# Recognition of an archaeal elongation factor 1-beta by a nanobody

The surface that this nanobody covered on its target, elongation factor 1-beta from a Thermoplasmatota archaeon, comprised two strands, a loop and one side of a helix. It mixed hydrophobic side chains with acidic ones. All structures and binding outcomes described here were computed, and none came from an assay.

Target sequence: MSEVMMVYKVMPDGTESDLDHIKREIKKTVEKHGTFKGSSEEKVAFGLKAIVAKLVVPDEGGIVDKIEEELKGIEEVQSVSAEDVTLID

Starting nanobody: QVQLVESGGGLVQPRGSLRLSCAASGFVSSILMMSWYRQAPGKEREMVSTILMKDDSTNYSDSVKGRFTISRDNAKNTVYLHMNSLKPEDTAVYYCNALSSSGSPWGQGTQVTVSS

Backbone model:
């Protein structure tokens, strides 16, 4: 069995974005494919916060690419970037 | 952006060996993980092996463990799959995948055929 723990940084469109809604959409998206481990906010610039999300998914068949694309499709999300990956036995 | 090009596939006899290469170009410093996948006709793409850039930790599917080895050459931005003790069941198109901060590109694939 092969799984990966991933950390994604999700940048909202602007300072007025509804971060709680985006967090809920991230959880919903991740749970289609794996396990949502949590999210937090990180200050990026004056008035702008990013969402840092942790998730575990199977290391298989393009699931990482699919999740990334779906996260980019969330309303009020400007960008999504992978920040860390760890193999889980 | 990151681009990946696989090479090294071919026709080989059972119990033979091959080395596949995946050359990365572009923003290679953004790569966090590189993986080999394979897809046989009529089957789902499956993970073969993974290597993490930060510490070279590796993972292998049970079907290849002990026979295949993933490695990389830091100077050439290239990841290898050393395949030994090949079986007809290893016949597939082998794909390289990179997880990077800007996306998860795939290579075009390289065919490995193990004669029966």
């Amino acid at each position: 069995m092969s799984e990966v723990m991933m950390v994604y940084k999700v940048m909202p469109d602007g300072t007025e974005s509804d971060l709680d809604h985006i967090k809920r959409e991230i959880k919903k998206t991740v749970e289609k494919h794996g396990t949502f481990k949590g999210s937090s906010e990180e200050k990026v610039a004056f008035g702008l916060k990013a969402i840092v999300a942790k998730l575990v998914v199977p290391d298989e068949g393009g699931i990482v690419d699919k999740i990334e694309e779906e996260l980019k499709g969330i309303e009020e999300v400007q960008s999504v970037s992978a920040e860390d990956v760890t193999l889980i036995d | 952006q990151v681009q990946l090009v696989e090479s090294g596939g071919g026709l080989v006899q059972p119990r033979g060996s091959l080395r596949l290469s995946c050359a990365a170009s572009g923003f290679v410093s953004s790569i966090l993980m590189m993986s080999w996948y394979r897809q046989a006709p009529g089957k789902e793409r499956e993970m073969v092996s993974t290597i993490l850039m930060k510490d070279d930790s590796t993972n292998y599917s049970d079907s290849v463990k002990g026979r295949f080895t993933i490695s990389r050459d830091n100077a050439k931005n290239t990841v290898y799959l050393h395949m030994n003790s090949l079986k007809p069941e290893d016949t597939a198109v082998y794909y390289c995948n990179a997880l990077s901060s800007s996306g998860s590109p795939w290579g075009q694939g390289t065919q490995v055929t193990v004669s029966s």

Residues are numbered sequentially along each chain, without an antibody numbering scheme. Each mutant was compared with the parent sequence, meaning the best design up to that point.

## Tyrosine in place of Leu52

Leu52, in the binder's CDR2, lay against target Val85, Thr86 and Leu87. Carrying tyrosine there, the binder was predicted to bind worse than the parent sequence. No reliable pose emerged, and the ring may have been too bulky for this stretch of strand.

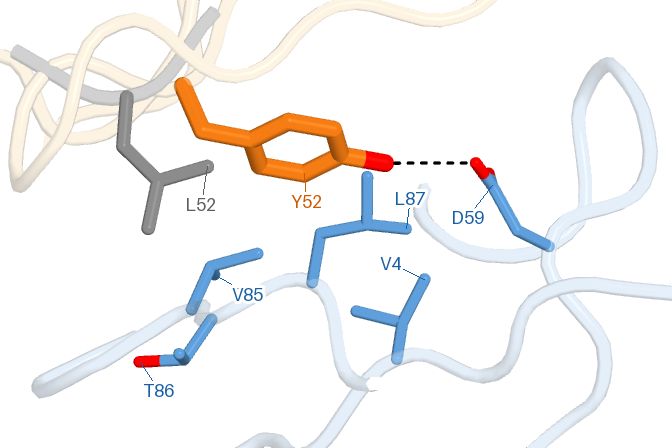
Tyrosine (orange) in place of Leu52 (gray), with target Val85, Thr86 and Leu87 (blue). Only one of the repeated predictions is pictured each time, with dashes for its possible hydrogen bonds; a bond that most other predictions lack is treated as absent in the text.

## Isoleucine in place of Ser104

Ser104, in CDR3, hydrogen-bonded to Glu68 on the target's helix. The isoleucine mutant was a weaker binder in the prediction, and its placement was uncertain. A hydrocarbon side chain cannot replace a hydroxyl as partner to a carboxylate, which probably explained the loss.

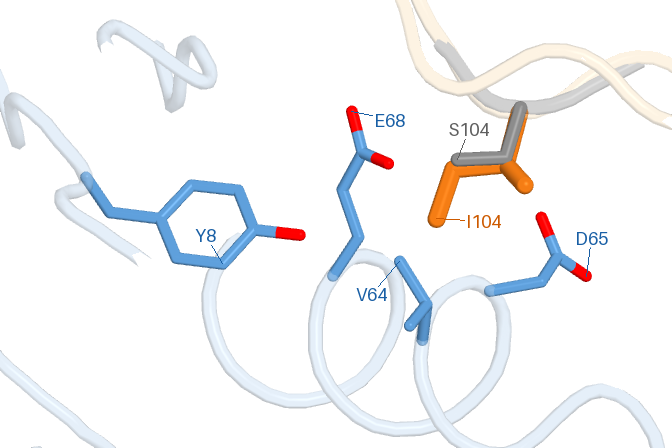
Isoleucine in place of Ser104, overlaid on the parent's pose near target Asp65 and Glu68.

## Isoleucine in place of Leu99

Leu99, in CDR3, touched target Met6, Ala82 and Val85. For isoleucine, the computed verdict was a gain, and this mutant became the parent sequence. Ile99 rested against Val64 of the target's helix. The two isomers differ in where they branch, so shape probably accounted for the better fit to this hydrophobic patch.

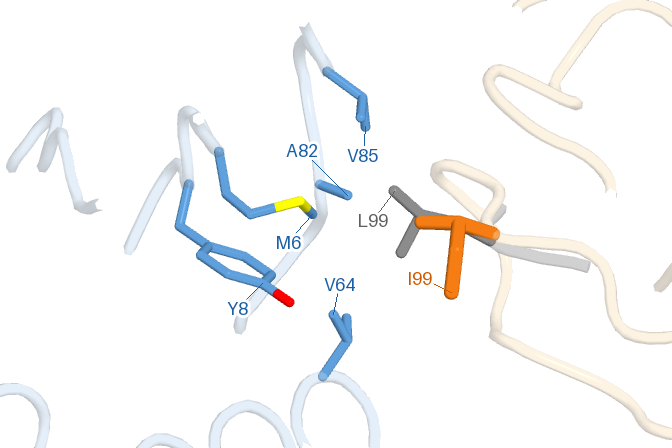
Isoleucine in place of Leu99, with target Met6, Val64, Ala82 and Val85.

## Tyrosine in place of Ile99

Tyrosine next replaced the new Ile99, the partner of target Val64. If the binder took on this mutation, its engagement was expected to be severely impaired. The complex could not be modelled with confidence. A site that accommodated both aliphatic isomers presumably lacked room for a ring with a polar tip.

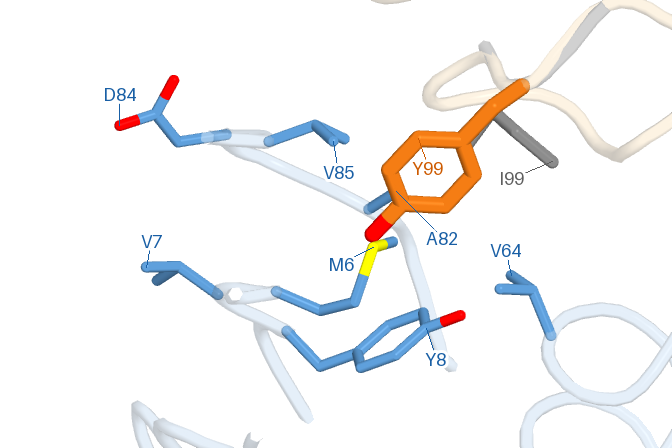
Tyrosine in place of Ile99, overlaid on the parent's pose near target Met6, Tyr8 and Val64.

## Tyrosine in place of Ser104

Tyrosine offered a hydroxyl, like the serine that bonded to target Glu68. Under this mutation, the predicted interaction was strongly disfavoured, and no dependable pose remained. Tyrosine holds its hydroxyl much farther from the backbone, suggesting that small size mattered here along with hydrogen bonding.

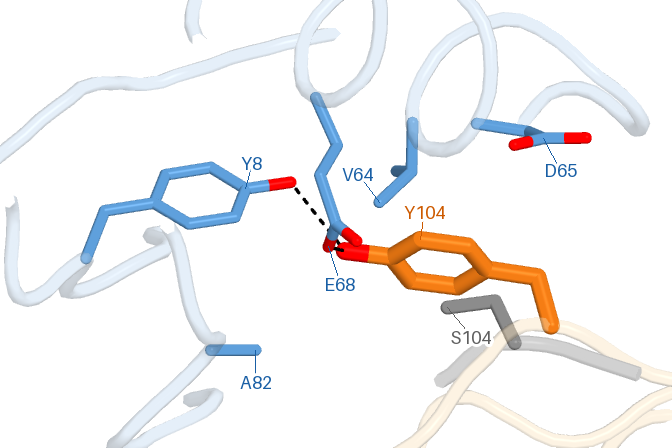
Tyrosine in place of Ser104, with target Val64, Asp65 and Glu68.

## Phenylalanine in place of Thr58

Thr58, in CDR2, only grazed target Leu87. Carrying phenylalanine, the binder was predicted to bind much like the parent sequence, which was retained. The ring also skirted Leu87, while the binder's Asn59 lost its packing against that residue. Position 58 seemed too peripheral for added bulk to count.

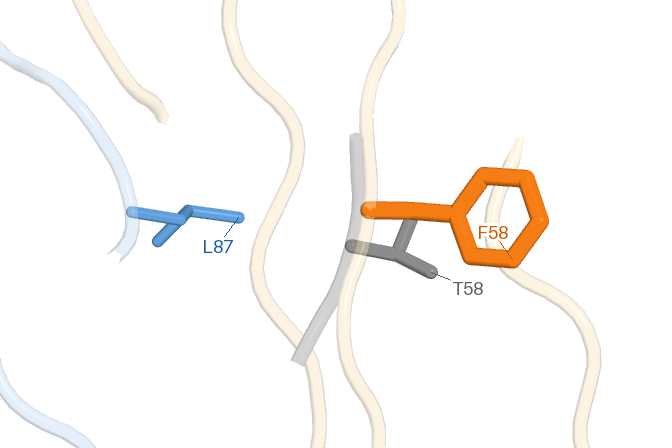
Phenylalanine in place of Thr58, with target Leu87.

## Asparagine in place of Leu32

Leu32, in CDR1, lay along the target strand from Ala82 to Val85. The asparagine mutant was modelled as a far weaker binder, with no settled position on the target. Although similar in size, the polar amide probably could not reproduce leucine's hydrophobic packing.

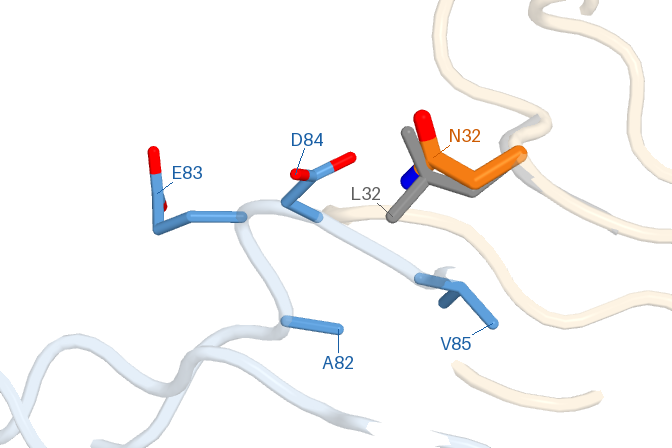
Asparagine in place of Leu32, overlaid on the parent's pose beside target Ala82 to Val85.

## Phenylalanine in place of Met53, leucine in place of Ile99 and glycine in place of Ser100

In the binder, Met53 had no consistent target contact, Ile99 touched target Val64, and Ser100 brushed target Ala82. The computed verdict on the three mutations was a loss, and the pose was uncertain. Restoring leucine undid an earlier gain and may have contributed, but the other two effects could not be separated.

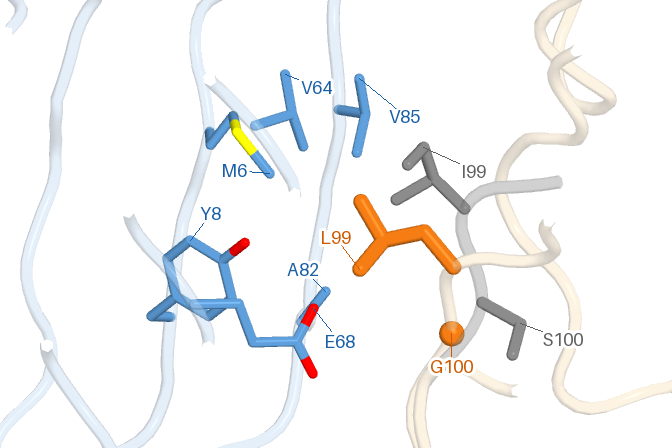
Leucine in place of Ile99 and glycine in place of Ser100, with target Met6, Val64 and Ala82.

## Tyrosine in place of Asn59

Asn59, in CDR2, hydrogen-bonded to target Ser2 and touched both Ser2 and Leu87. With tyrosine, engagement was expected to be greatly impaired. No trustworthy pose was found. The larger side chain may have broken the hydrogen bond and crowded both neighbours.

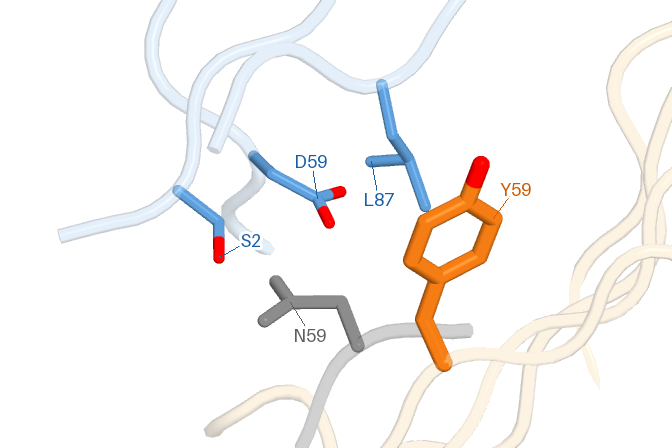
Tyrosine in place of Asn59, with target Ser2 and Leu87.

## Asparagine in place of Ser100

The binder's Ser100 made only marginal contact with target Ala82. Under the asparagine mutation, interaction was predicted to be disfavoured, and the binder's placement became unclear. So faint a contact did not explain the result, though an effect on the shape of CDR3 was possible.

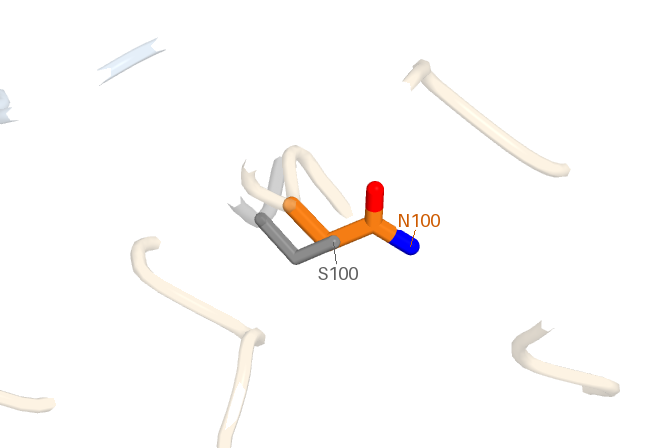
Asparagine in place of Ser100, with no target residue near enough to be drawn.

## Histidine in place of Lys54

Lys54, in CDR2, formed a salt bridge with target Asp84 and a hydrogen bond to Thr86. Carrying histidine, the binder was computed to bind far worse, without a credible pose. Histidine is shorter and mostly uncharged at neutral pH, so it probably could not sustain the salt bridge.

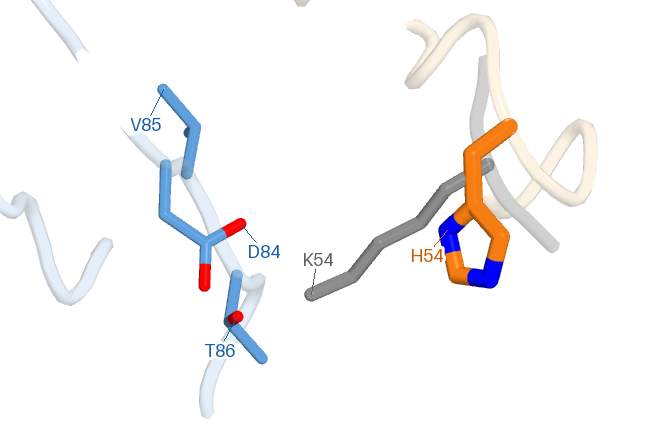
Histidine in place of Lys54, with target Asp84, Val85 and Thr86.

## Phenylalanine in place of Leu52

Phenylalanine put a purely hydrophobic ring where Leu52 met target Val85, Thr86 and Leu87. This mutant was a much weaker binder in the model and lacked a reliable pose. Since tyrosine had also lost ground, the ring itself, with or without a hydroxyl, was the likely obstacle.

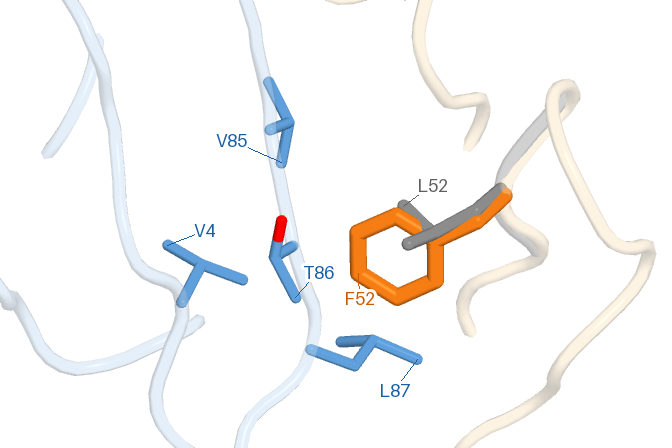
Phenylalanine in place of Leu52, overlaid on the parent's pose near target Val85, Thr86 and Leu87.

## Lysine in place of Ser104

Lysine brought a positive charge to the position where serine bonded to target Glu68. The predicted verdict was a large loss. No convincing pose emerged, despite the complementary charge. Isoleucine, tyrosine and lysine are all larger than serine, which pointed to limited room against the helix.

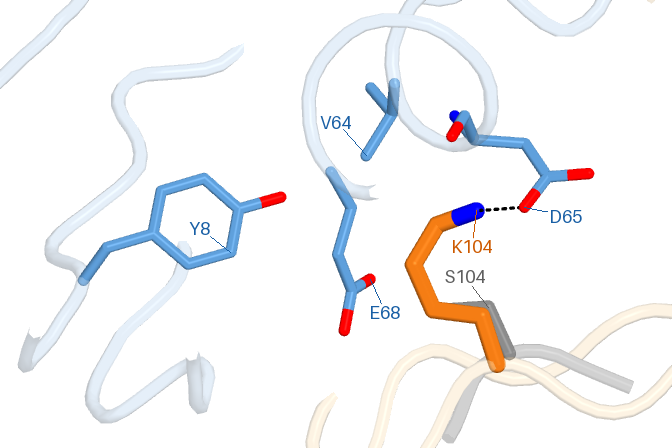
Lysine in place of Ser104, with target Asp65 and Glu68.

## Lysine in place of Gly103

Gly103, in CDR3, lay just within reach of target Glu68. If the binder took on lysine there, its engagement was expected to be impaired. The pose was too uncertain to reveal any new ion pair. The loop may have needed glycine's backbone freedom or its lack of a side chain.

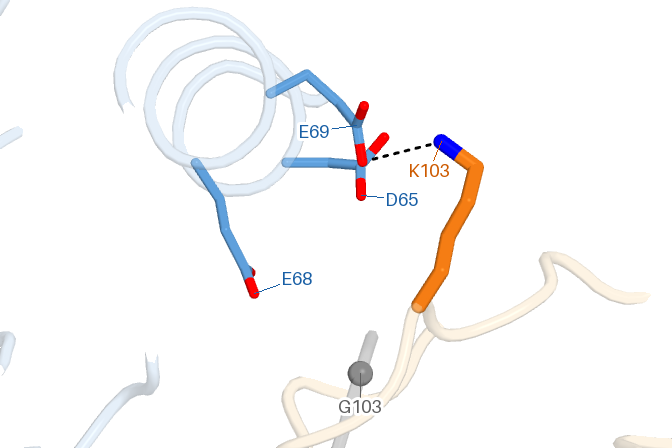
Lysine in place of Gly103, with target Asp65, Glu68 and Glu69.

## Isoleucine in place of Leu32

Isoleucine kept the size and hydrophobicity of Leu32, which covered target Ala82 to Val85. Under this mutation, the modelled interaction was heavily disfavoured, and no clear pose remained. The exchange that had helped at position 99 was costly here, perhaps because branching close to the backbone spoiled the fit along the strand.

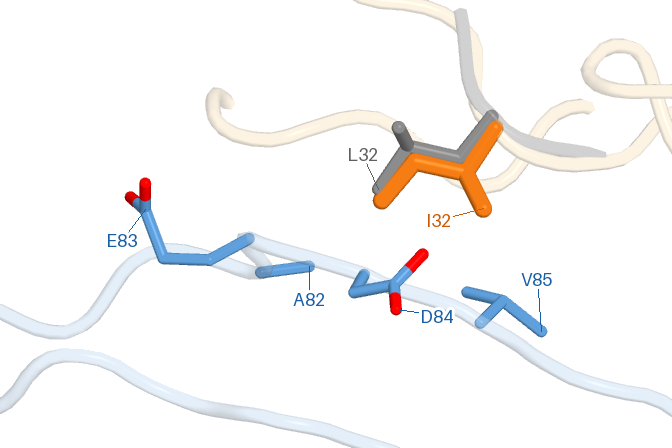
Isoleucine in place of Leu32, overlaid on the parent's pose beside target Ala82 to Val85.

## Isoleucine in place of Thr58, arginine in place of Ser101 and leucine in place of Ser102

The binder's Thr58 grazed target Leu87, Ser101 lightly touched target Ser81 and Ala82, and Ser102 had no lasting contact. Carrying all three mutations, the binder was predicted to bind better, and it became the parent sequence. Arg101 formed a salt bridge with target Glu83 and a hydrogen bond to its backbone. Ile58 remained marginal, and Leu102 found no regular partner. The arginine was a plausible source of the gain, but no mutant tested it alone.

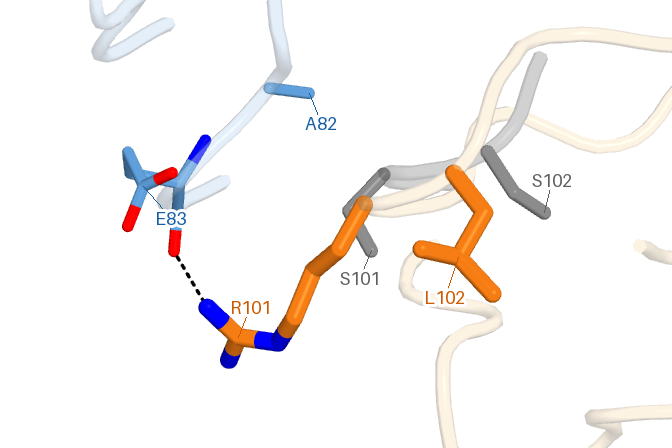
Arginine in place of Ser101 and leucine in place of Ser102, with target Ala82 and Glu83.

## Valine in place of Leu32, tryptophan in place of Lys54 and lysine in place of Gly103

The binder's Leu32 covered target Ala82 to Val85, and Gly103 brushed target Glu68. Lys54 paired with target Asp84 and hydrogen-bonded to Thr86 and the Val85 backbone. The triple mutant was computed to be a far weaker binder, with no dependable pose. Each position had already proved sensitive on its own, so the loss could not be assigned to one mutation.

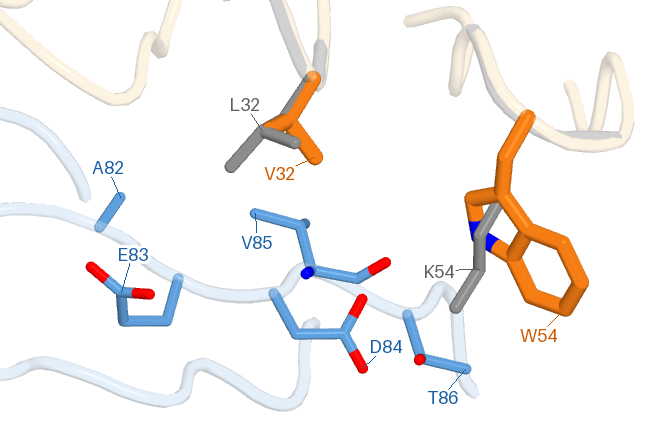
Valine in place of Leu32 and tryptophan in place of Lys54, overlaid on the parent's pose beside target Ala82 to Thr86.

## Tyrosine in place of Leu32

Tyrosine presented a broader surface where Leu32 met target Ala82 to Val85. The computed verdict was a large loss, and the binder could not be placed reliably. Polar, differently branched and aromatic replacements had all fared badly, suggesting that this site selected for leucine's particular shape as well as its hydrophobicity.

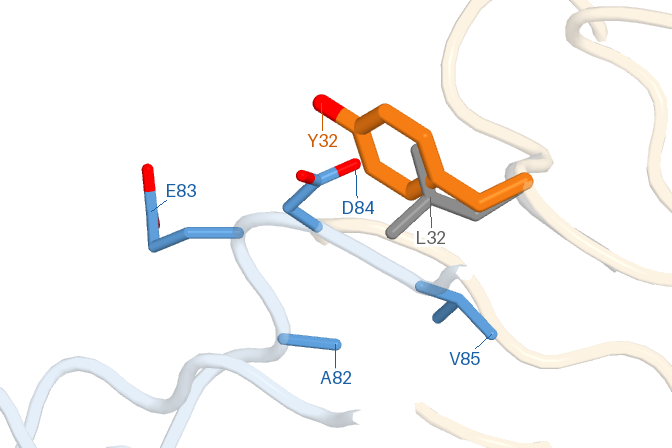
Tyrosine in place of Leu32, overlaid on the parent's pose beside target Ala82 to Val85.

## Arginine in place of Thr50

Thr50, in CDR2, hydrogen-bonded to Asp59 in the target's loop. With arginine, engagement was expected to be greatly enhanced, and the mutation was kept. Arg50 formed a salt bridge with Asp59, bonded to its backbone and lay against target Val4 and Leu87. Its long hydrocarbon stem and charged tip apparently suited a site with hydrophobic residues beside an acid.

The binder's framework also gained hydrogen bonds to the loop: Tyr37 to Asp59, Arg45 to the Gly61 backbone, and Met47 to Glu60, backbone to backbone. These probably helped outweigh the loss of the bond from Lys54 to target Thr86.

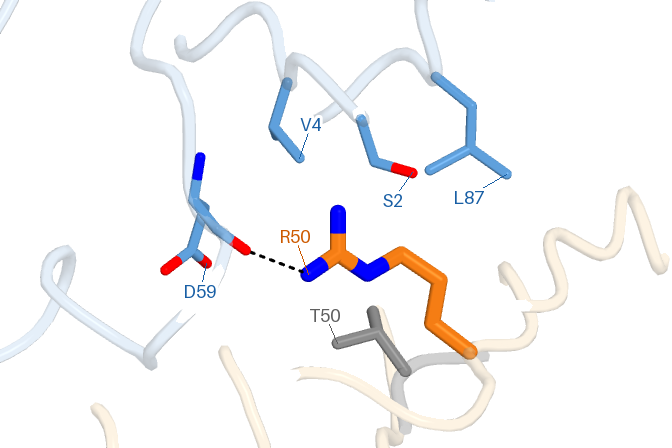
Arginine in place of Thr50, with target Val4, Asp59 and Leu87.

## The resulting design

This mutant was the best overall, with a confidently modelled interface and far better predicted binding than the starting nanobody. It carried Arg50, Ile58, Ile99, Arg101 and Leu102 as its mutations.

Final sequence: QVQLVESGGGLVQPRGSLRLSCAASGFVSSILMMSWYRQAPGKEREMVSRILMKDDSINYSDSVKGRFTISRDNAKNTVYLHMNSLKPEDTAVYYCNAISRLGSPWGQGTQVTVSS

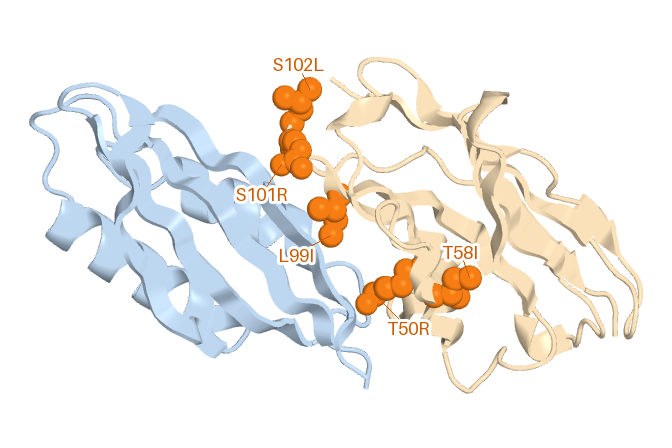
The final complex, with the target pale blue, the binder pale orange and the mutated side chains as orange spheres.

## What the target asked of a binder

The predictions favoured aliphatic side chains of specific shape over the target's hydrophobic surface: Leu32 on Ala82 and Val85, Leu52 on Val85 and Leu87, and Ile99 on Met6, Val64 and Val85. They also favoured long, positively charged side chains placed to reach particular acids: Arg50 for target Asp59, Lys54 for Asp84 and, less certainly, Arg101 for Glu83.

Compact residues were preferred elsewhere in the binder, namely Ser104 opposite target Glu68, Asn59 beside target Leu87, and Ser100 and Gly103 within CDR3. Position 58 appeared tolerant. The changes to avoid, on these predictions, were aromatic rings at binder positions 32, 52, 54, 59, 99 and 104, any of the tested departures from Leu32, and lysine at 103 or 104, where nearness to an acidic helix was not enough to make a positive charge useful.